# A nanobody against a Planococcus peroxiredoxin

We start with a 123-residue nanobody set against a peroxiredoxin family protein from a Planococcus bacterium. Every structure and change in binding that follows comes from computer prediction, not from the bench.

The target: MFFRGSWCSACIKALKDLESNKTYFTGENIRLIAISTDMLADLKKMSDKLQLSFPVLADENQEFLKQYGVYLHGEESPYEDTGIHGEPAYFLMDENGELLYQQRQTSPYGRPSADELQQIIRFIKKKLQTV

The starting nanobody: QVKLEESGGGSVQAGGSLRLSCAASGHLSEYYLMGWFRQVPGKEREGVARIFVGLGLPWYADSVRDRFTISQDNAKNTVYLQMNSLKLEDTAIYYCTLYMLVVAGSPRYIDVWGQGTQVTVSS

Predicted starting complex, target first:
């Protein structure tokens, strides 16, 4: 999951939602990672405060953001919002790196909830079991 | 303390191949990123390839994406960089790096660099 930064209250809510549903993801052998272009020190404070059990990557150089085509909010964006940062994105990949699901957005709102992600995962797993 | 042991490198003609390896030892956290940066003398270091150890998700710089492959050995904390179709511009010192990801309750950030391995591509 890509997110805007530790300063974003909507992102904090989404991270807490994922953490509250950790047992589902673990039970389905899905490993969570959160990625932000925010500074390492701020991400560390956020993770400790929220007690996040999944890892957080500080992508300060936008390397992973660019490779995954995540929207970069900045000077060319239609409005000013907290300077330059990535916007939310979700990627589900298999162990070979094949993309099974993606959602990318240009706004802090409109994320899939953890419950919606569960429905998406159940659908995909059912389809992958076709013999 | 985390230590990185680098091997591979050397000289090759353009179009040739080399394989770098890097073995991590010491007290490792559960979640870390391993890979290579490279430096041409007089220029800044640039990222080459990185992989989430255990997850197997790679990252590549645009300049190497179709020519280099990063992989991991599940039995050892070792990563490999297969460098194919080498070009003159790939000549640099290649540094193995290890970066620990943020997890709650982890007391410190660790960013470890190897000694560097010379790669020289000649025409």
């Amino acid at each position: 999951m890509f997110f805007r930064g530790s300063w974003c209250s909507a992102c904090i809510k989404a991270l807490k939602d994922l953490e509250s549903n950790k047992t589902y993801f673990t039970g389905e052998n899905i490993r969570l990672i959160a990625i932000s272009t925010d500074m390492l020190a701020d991400l560390k404070k956020m993770s400790d405060k929220l007690q996040l059990s999944f890892p957080v990557l500080a992508d300060e150089n936008q390397e992973f953001l660019k490779q995954y085509g995540v929207y970069l909010h900045g000077e060319e964006s239609p409005y000013e919002d907290t300077g330059i940062h990535g916007e939310p994105a979700y990627f589900l990949m298999d162990e070979n790196g094949e993309l099974l699901y993606q959602q990318r957005q240009t706004s802090p709102y409109g994320r899939p909830s953890a419950d919606e992600l569960q429905q998406i995962i159940r659908f995909i797993k059912k389809k992958l079991q076709t013999v | 303390q985390v230590k990185l042991e680098e091997s591979g490198g050397g000289s090759v003609q353009a179009g040739g191949s080399l394989r770098l390896s890097c073995a991590a030892s010491g007290h490792l956290s559960e979640y870390y990123l391993m890979g290579w940066f490279r430096q041409v003398p007089g220029k800044e270091r640039e990222g080459v390839a990185r992989i989430f150890v255990g997850l197997g998700l790679p990252w590549y710089a645009d300049s190497v994406r179709d020519r280099f492959t990063i992989s991991q050995d599940n039995a050892k904390n070792t990563v490999y960089l297969q460098m194919n179709s080498l070009k003159l511009e790939d000549t640099a010192i290649y540094y193995c790096t290890l970066y620990m990801l943020v997890v709650a309750g982890s007391p410190r950030y660790i960013d470890v660099w190897g000694q560097g391995t010379q790669v020289t591509v000649s025409s």

Numbering runs sequentially along each chain, with no antibody scheme. The nanobody's CDR2 covers a hydrophobic patch formed by target Ile33, Leu57 and Phe64, with polar contacts to target Arg31, Glu63 and Gln67 around it. CDR3 lies along the target strand at Val56 and reaches the helix bearing Ser47 and Asp48, while CDR1 touches target Pro55 and Phe64. Each trial mutates the best design so far, which we call the incumbent.

Trial 1. We begin with p.Ala104Gly. This CDR3 alanine rests against target Gln51 and Leu52, and its backbone hydrogen-bonds to target Ser47 and Leu52. Of the two designs, the better predicted binder is the incumbent, by a wide margin. The variant cannot be placed reliably. Glycine removes a methyl group and frees the backbone, which may unsettle the loop in this particular design.

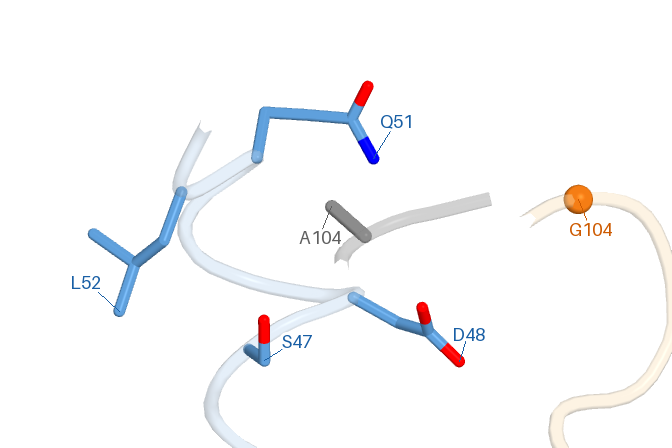
The p.Ala104Gly variant is laid onto the earlier pose by target Ser47, Asp48, Gln51 and Leu52, with the old side chain gray, the new orange and the target blue. The close-ups each come from a single predicted structure, whose polar contacts are dashed; some don't hold up in repeat predictions, and the text doesn't count them.

Trial 2. Next is p.Tyr31Asp/p.Leu57Val/p.Leu101Ile/p.Val103Thr. The old residues at 31, 101 and 103 all touch target Pro55; binder Leu101 also meets target Leu57, and binder Leu57 meets target Met93. Predicted affinity is compromised. Asp31 gains a salt bridge to target Arg31, but Val57 only grazes target Met93 and Tyr68, and Ile101 moves to target Val56. Thinner hydrophobic packing may outweigh the new charge pair.

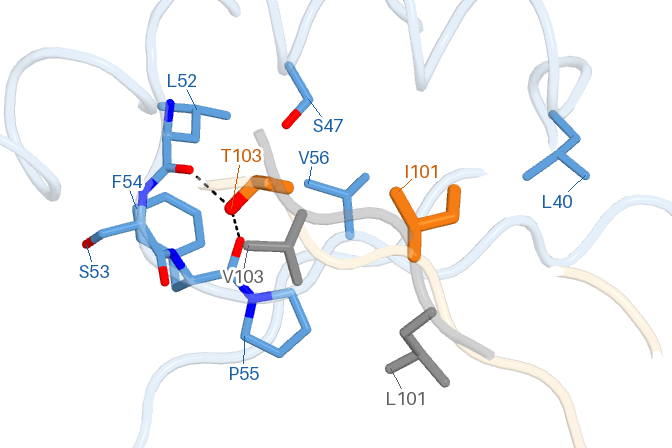
Here are p.Val103Thr and p.Leu101Ile, near target Leu52, Pro55 and Val56.

Trial 3. In p.Arg50Leu/p.Leu55Tyr, the old arginine forms a salt bridge with target Glu63, and the old leucine leans on target Arg31. The pair is predicted to be unfavorable for binding. Leu50 now touches target Phe64, and Tyr55 spreads over target Arg31, Ile33 and Pro55. The lost salt bridge is a plausible cost, though this trial alone cannot separate the mutations.

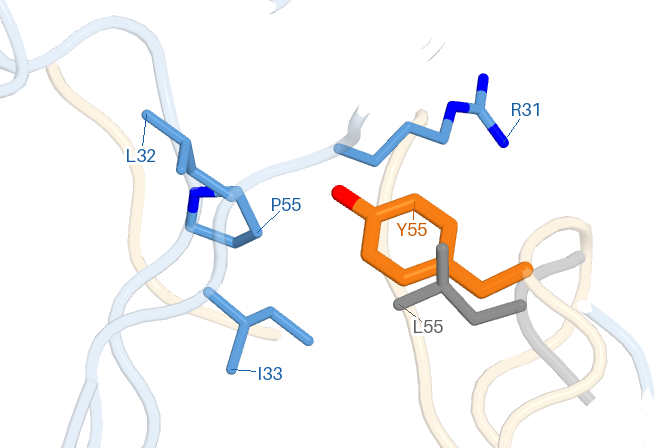
The p.Leu55Tyr mutation appears with target Arg31, Leu32, Ile33 and Pro55.

Trial 4. Now take p.Tyr31Ala/p.Trp59Gln/p.Ala104Tyr/p.Tyr109Trp. Tyr31 touches target Pro55, Trp59 covers target Glu63, Phe64 and Gln67, Ala104 sits by target Leu52, and Tyr109 meets target Leu40. Judged against the incumbent, the set confers greatly diminished predicted binding. No dependable complex emerges. A tyrosine could crowd the alanine's site, but any of the four might contribute.

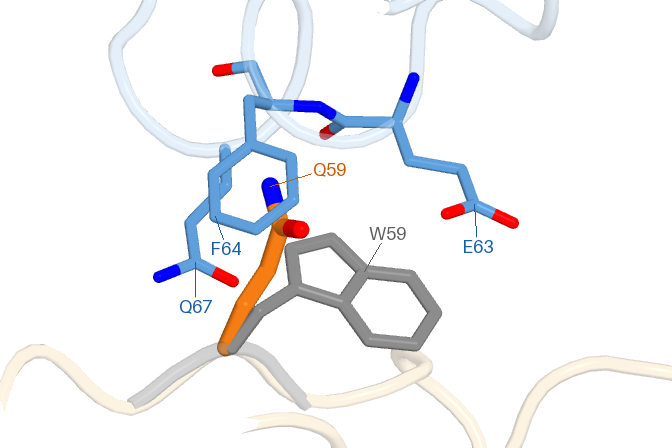
The p.Trp59Gln mutation is overlaid on the earlier pose, beside target Glu63, Phe64 and Gln67.

Trial 5. With p.Val103Asn/p.Ala104Met we change CDR3 neighbors that contact target Pro55 and target Ser47, Gln51 and Leu52, respectively. The incumbent is by far the better predicted binder. Again the placement is uncertain. Asparagine brings a polar group to a nonpolar contact, and methionine may be too long where the backbone approaches the target so closely.

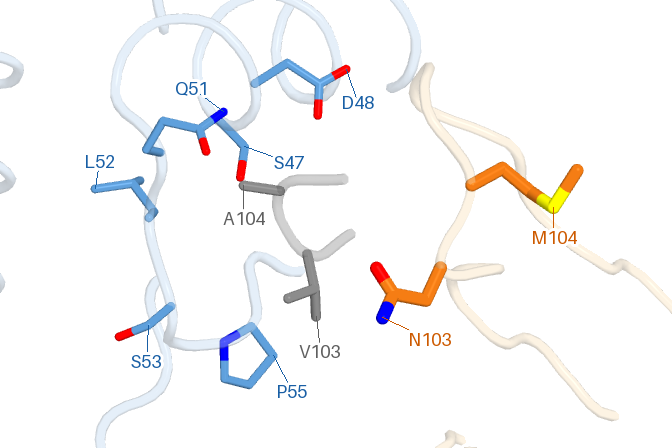
The p.Ala104Met and p.Val103Asn mutations are overlaid on the earlier pose, near target Ser47, Leu52 and Pro55.

Trial 6. Consider p.Tyr31Phe/p.Leu101Lys/p.Val102Ala/p.Pro107Val. Tyr31 and Leu101 share target Pro55, Val102 touches target Lys44 and pairs backbones with target Val56, and Pro107 brushes target Lys44. Predicted affinity is essentially unaltered. The nanobody repositions: Phe31 keeps its contact, Lys101 and Ala102 disengage, and Val107 meets target Leu57 and Phe64 while hydrogen-bonding to the backbone of target Ala58. The new arrangement seems to repay what is lost.

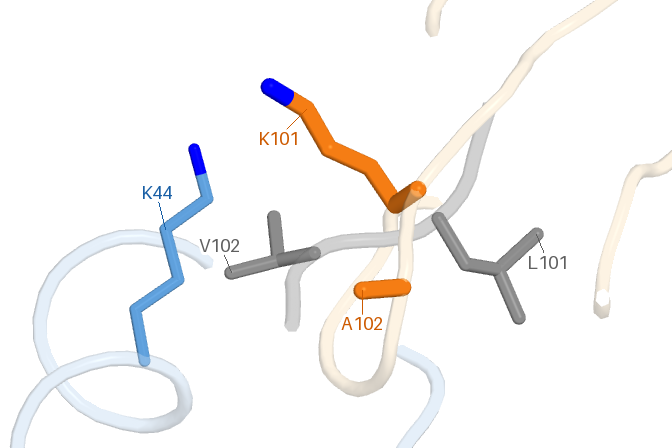
The p.Val102Ala and p.Leu101Lys mutations appear near target Lys44, with the old binder laid onto the new pose.

Trial 7. The single mutation p.Pro107Lys replaces that proline at the fringe of target Lys44. It is predicted to be roughly neutral for binding. The lysine finds no lasting partner, so probably little is gained or given up.

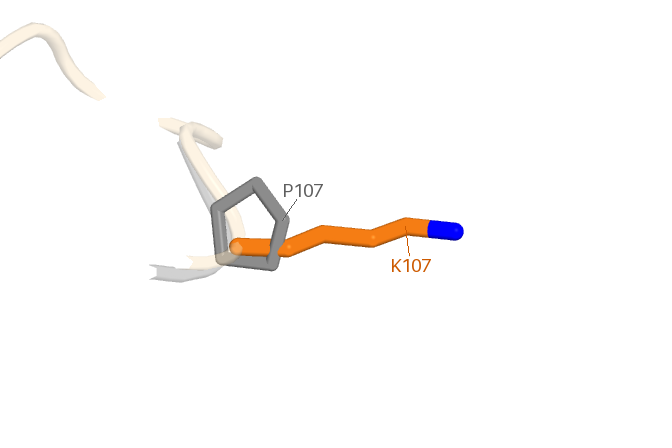
The p.Pro107Lys mutation is shown, with no target residue close enough to draw.

Trial 8. Here p.Leu55Tyr comes alone, replacing the leucine against target Arg31. Relative to the incumbent, it confers improved predicted binding and is carried forward. The tyrosine contacts target Arg31, Leu32, Ile33 and Pro55 and hydrogen-bonds to the backbone of target Leu32. A broad ring with a polar tip appears to suit these loops. This also points to p.Arg50Leu as the liability in trial 3.

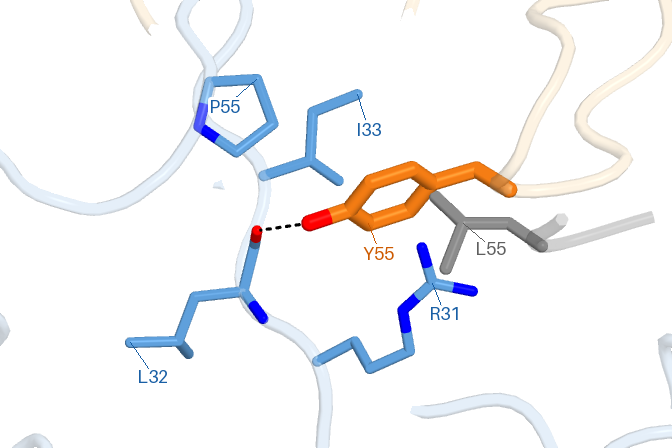
The p.Leu55Tyr mutation is drawn among target Arg31, Leu32, Ile33 and Pro55.

Trial 9. We turn to p.Tyr31Phe/p.Arg50Met/p.Gly54Ala/p.Val103Ile. Tyr31 touches target Pro55, Arg50 pairs with target Glu63, and the backbones of Gly54 and Val103 bond to target Arg31 and Val56, respectively. The better predicted binder is the incumbent. The variant settles differently, with Met50 on target Phe64, Ile103 on target Ser53 and Phe54, and Ala54 detached. Binder Tyr55 loses part of its packing. Once more, the missing salt bridge is a likely contributor.

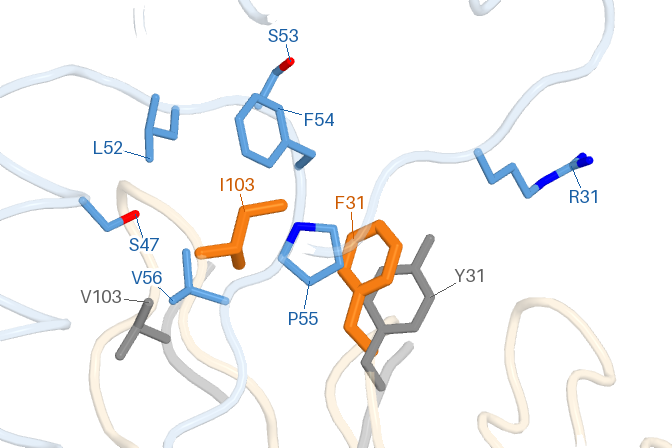
Here are p.Val103Ile and p.Tyr31Phe, with target Arg31, Ser53, Phe54 and Pro55.

Trial 10. In p.Tyr31Val/p.Gly54Lys/p.Tyr55Arg/p.Leu57Phe, the old residues contact, in order, target Pro55, target Arg31, the target loops around Leu32, and target Phe64 and Tyr68. Predicted affinity is severely compromised. There is no trustworthy structure to inspect. Two new positive charges near target Arg31 could be repelled, and the tyrosine's broad contact is given up.

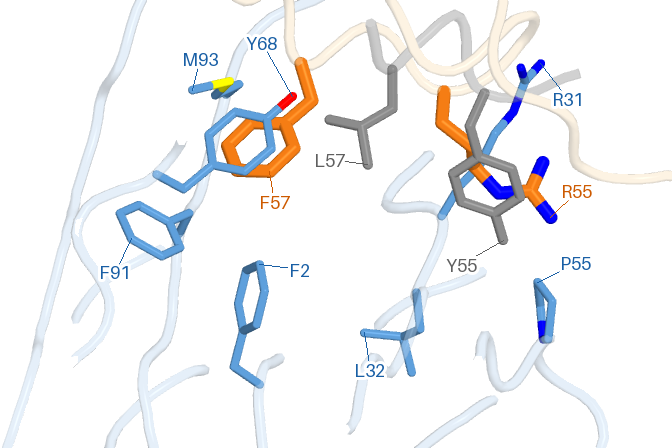
The p.Tyr55Arg and p.Leu57Phe mutations are shown with target Arg31, Leu32, Tyr68 and Met93.

Trial 11. Next comes p.Tyr99Arg/p.Ala104Gly. In this incumbent, Tyr99 has no stable target contact, and Ala104 only skims target Ser47, Leu52 and Val56. The pair is computed to be unfavorable for binding. The nanobody moves, and neither new residue engages the target. The contacts leave the loss unexplained.

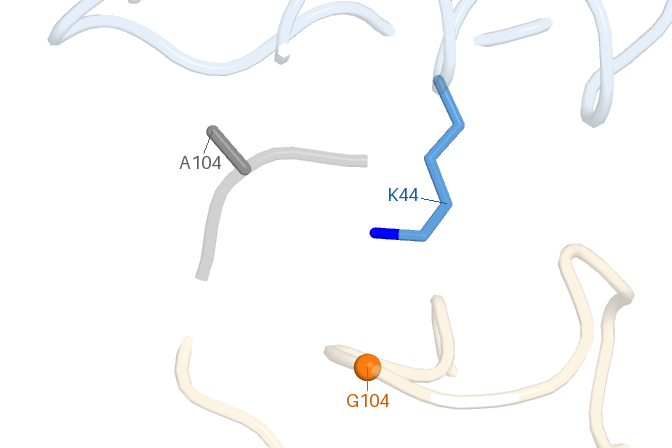
The p.Ala104Gly mutation appears near target Lys44, with the old binder laid onto the new pose.

Trial 12. Take p.Leu33Glu/p.Tyr55Gly/p.Val103Ile/p.Ala104Pro. Leu33 grazes target Leu57 and Phe64, Tyr55 covers the target loops around Leu32, Val103 pairs backbones with target Val56, and Ala104 lies lightly against target Leu52. Against the incumbent, the set confers sharply diminished predicted binding. No convincing placement results. Possible causes include the missing ring, a charge beside the hydrophobic patch, and proline's inability to donate a backbone hydrogen bond.

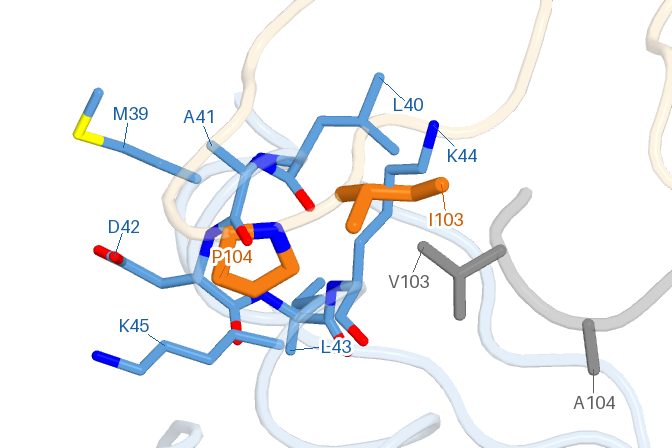
The p.Ala104Pro and p.Val103Ile mutations are overlaid on the earlier pose, near target Met39 through Lys45.

Trial 13. Now p.Gly54Ala/p.Trp59Ser/p.Leu101Trp/p.Ala104Gln. Gly54 bonds to target Arg31, Trp59 spans target Glu63, Phe64 and Gln67, and Leu101 and Ala104 lightly touch target Val56 and its surroundings. The incumbent is much the better predicted binder. In an altered pose, Ala54 keeps its bond and Trp101 reaches target Pro55, but Gln104 engages nothing. Both Ser59 and binder Tyr60 lose target Gln67. Serine may be too short here, though the CDR3 mutations could matter as much.

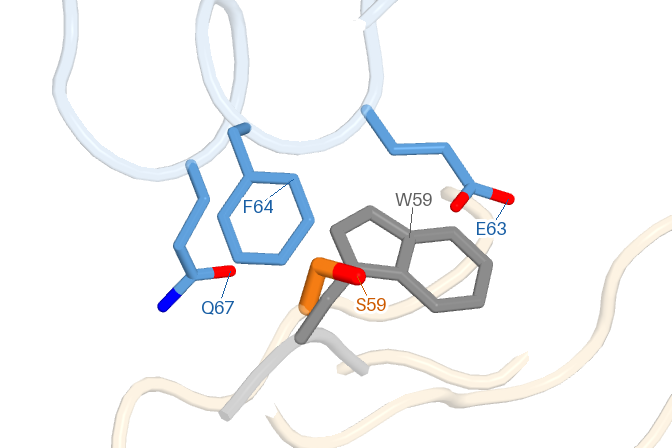
The p.Trp59Ser mutation is shown beside target Glu63, Phe64 and Gln67.

Trial 14. In p.Pro58Arg/p.Ala104Gly/p.Ser106Gln/p.Pro107Lys, the backbone of Pro58 bonds to target Gln67, Ala104 has only glancing contacts, and Ser106 and Pro107 have no regular partner. Predicted affinity is improved, and all four enter the incumbent. Arg58 makes backbone hydrogen bonds involving target Gln67 and Tyr68, Lys107 brushes target Leu40, and Gly104 and Gln106 stay free. Binder Leu57 picks up target Ile35, and binder Leu101 firms up against target Leu57. The extra bond may help, but no mutation can claim the gain alone. Evidently, glycine at 104 depends on its context.

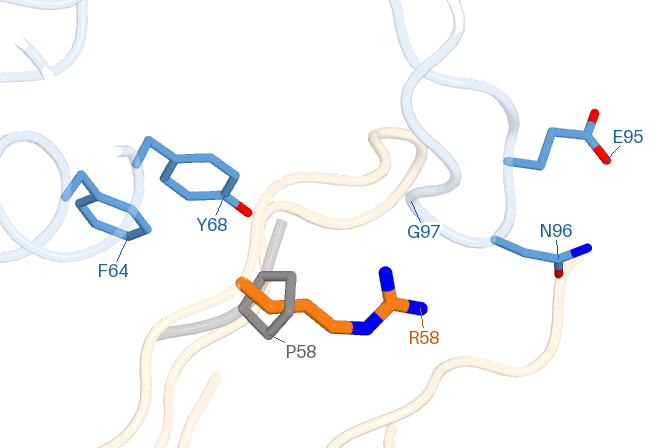
The p.Pro58Arg mutation appears with target Phe64, Tyr68, Glu95, Asn96 and Gly97.

Trial 15. With p.Val53Ala/p.Gly56Pro, we replace a valine that grazes target Arg31 and a glycine loosely near target Tyr68, Met93 and the stretch through Gly97. The pair is predicted to be about neutral for binding. Pro56 nestles against target Met93 and Gly97, while Ala53 disengages and binder Leu101 leaves target Pro55. Small gains and losses probably cancel.

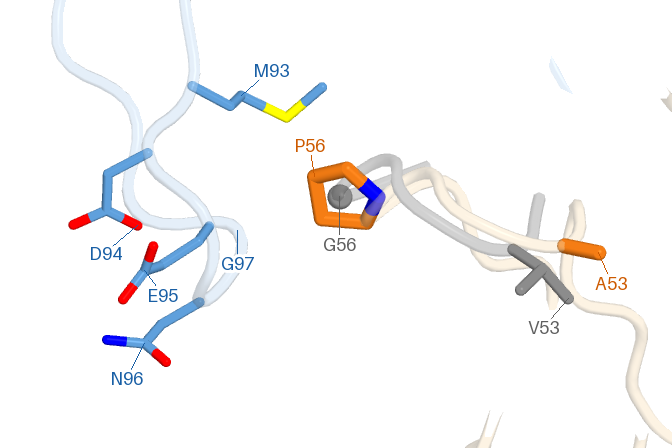
Here are p.Gly56Pro and p.Val53Ala, with target Met93 through Gly97.

Trial 16. In p.Glu30Pro/p.Phe52Tyr, the glutamate just reaches target Arg31, and the phenylalanine sits on target Ile33 and Pro55. Compared with the incumbent, the pair confers diminished predicted binding. Pro30 remains peripheral and Tyr52 moves to target Leu57 and Phe64. Binder Gly54 and Arg58 lose their bonds to target Arg31 and Gln67. A hydroxyl may fit this hydrophobic patch poorly, or the proline may disturb CDR1.

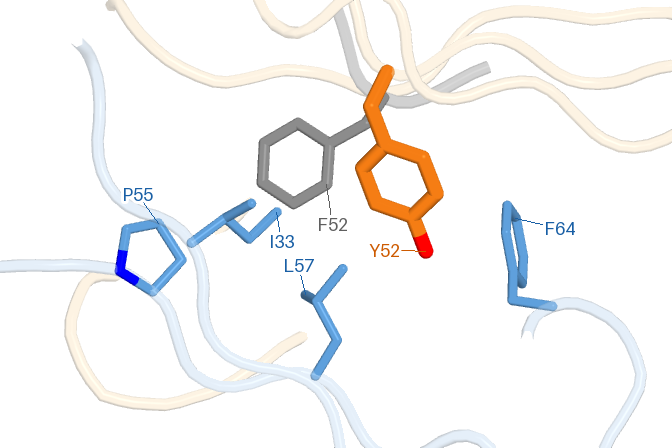
The p.Phe52Tyr mutation is drawn among target Ile33, Pro55, Leu57 and Phe64.

Trial 17. Consider p.Gly54Asp/p.Trp59Gln/p.Lys107Glu/p.Tyr109Phe. Gly54 bonds to target Arg31, Trp59 covers target Glu63, Phe64 and Gln67, and Lys107 and Tyr109 skim target Leu40. Neither design is clearly the better predicted binder, so the incumbent stays. Asp54 keeps the backbone bond and Gln59 keeps all three partners, while Glu107 and Phe109 are unengaged. Position 59 apparently can manage without a ring, perhaps because glutamine still has enough reach.

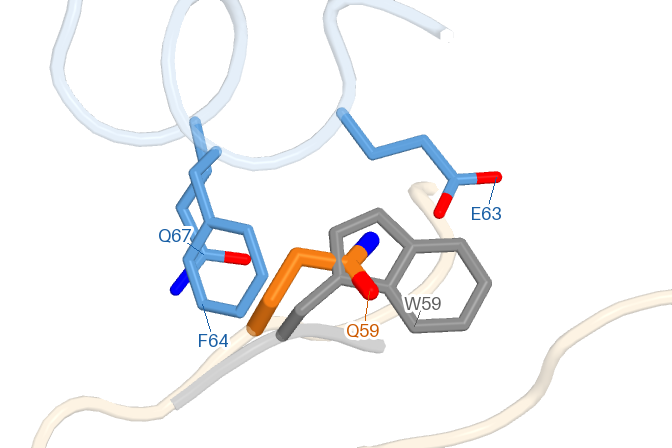
The p.Trp59Gln mutation is shown beside target Glu63, Phe64 and Gln67.

Trial 18. We come to p.Phe52Ile/p.Tyr99Arg. Phe52 rests on target Ile33 and Pro55, and Tyr99 now touches target Leu57. Predicted affinity is improved, and both mutations are kept. Ile52 contacts target Ile33, Leu57 and Phe64 together, and Arg99 hydrogen-bonds to the backbone of target Ala58. Binder Val102 and Gly104 gain backbone bonds to target Val56 and Ser47, respectively. A smaller hydrophobic side chain may let both loops seat better. Credit cannot be divided, and Arg99 found no partner in trial 11.

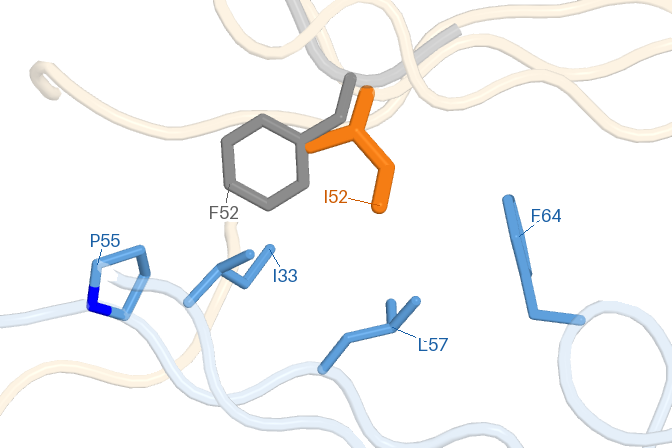
The p.Phe52Ile mutation is drawn among target Ile33, Pro55, Leu57 and Phe64.

The best design overall is thus p.Phe52Ile/p.Leu55Tyr/p.Pro58Arg/p.Tyr99Arg/p.Ala104Gly/p.Ser106Gln/p.Pro107Lys. Its interface is modelled with confidence, and it is predicted to bind far better than the start.

Its sequence: QVKLEESGGGSVQAGGSLRLSCAASGHLSEYYLMGWFRQVPGKEREGVARIIVGYGLRWYADSVRDRFTISQDNAKNTVYLQMNSLKLEDTAIYYCTLRMLVVGGQKRYIDVWGQGTQVTVSS

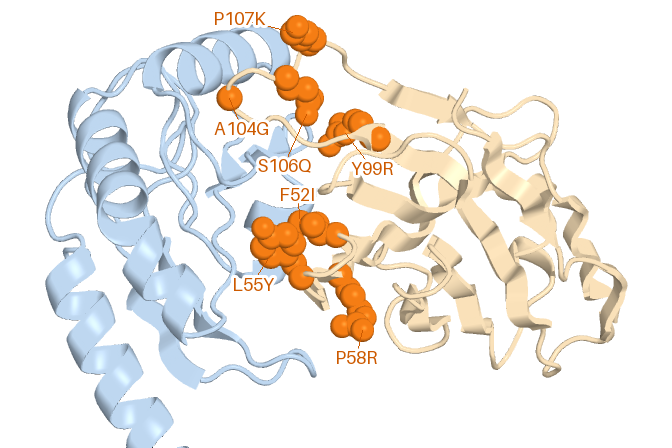
The whole final complex has the target in pale blue, the binder in pale orange, and side chains that differ from the start as orange spheres.

So what does this target want? In CDR2, the predictions favor a nonpolar side chain at binder position 52, such as isoleucine, over target Ile33, Leu57 and Phe64. They favor Tyr55 against the target loops around Leu32, the one gain traced to a single mutation, and Arg50 opposite target Glu63. Target Gln67 takes backbone hydrogen bonds from binder positions 58 and 60, with tryptophan or glutamine at 59 lying alongside.

In CDR3, the favored design lays hydrophobic Leu101, Val102 and Val103 along target Pro55 and Val56, with Arg99 reaching the backbone of target Ala58. Binder Gly104 and Gly105 bring their backbones up to target Ser47, Asp48 and Leu52. Position 104 does best small, with alanine or glycine depending on the rest of the design, while 107 tolerates varied side chains.

The predictions discourage trading the Arg50 salt bridge for hydrophobic contact. More tentatively, since these mutations come only in combinations, they also discourage bulk or proline at 104, removing the ring at 55, and placing positive charges beside target Arg31.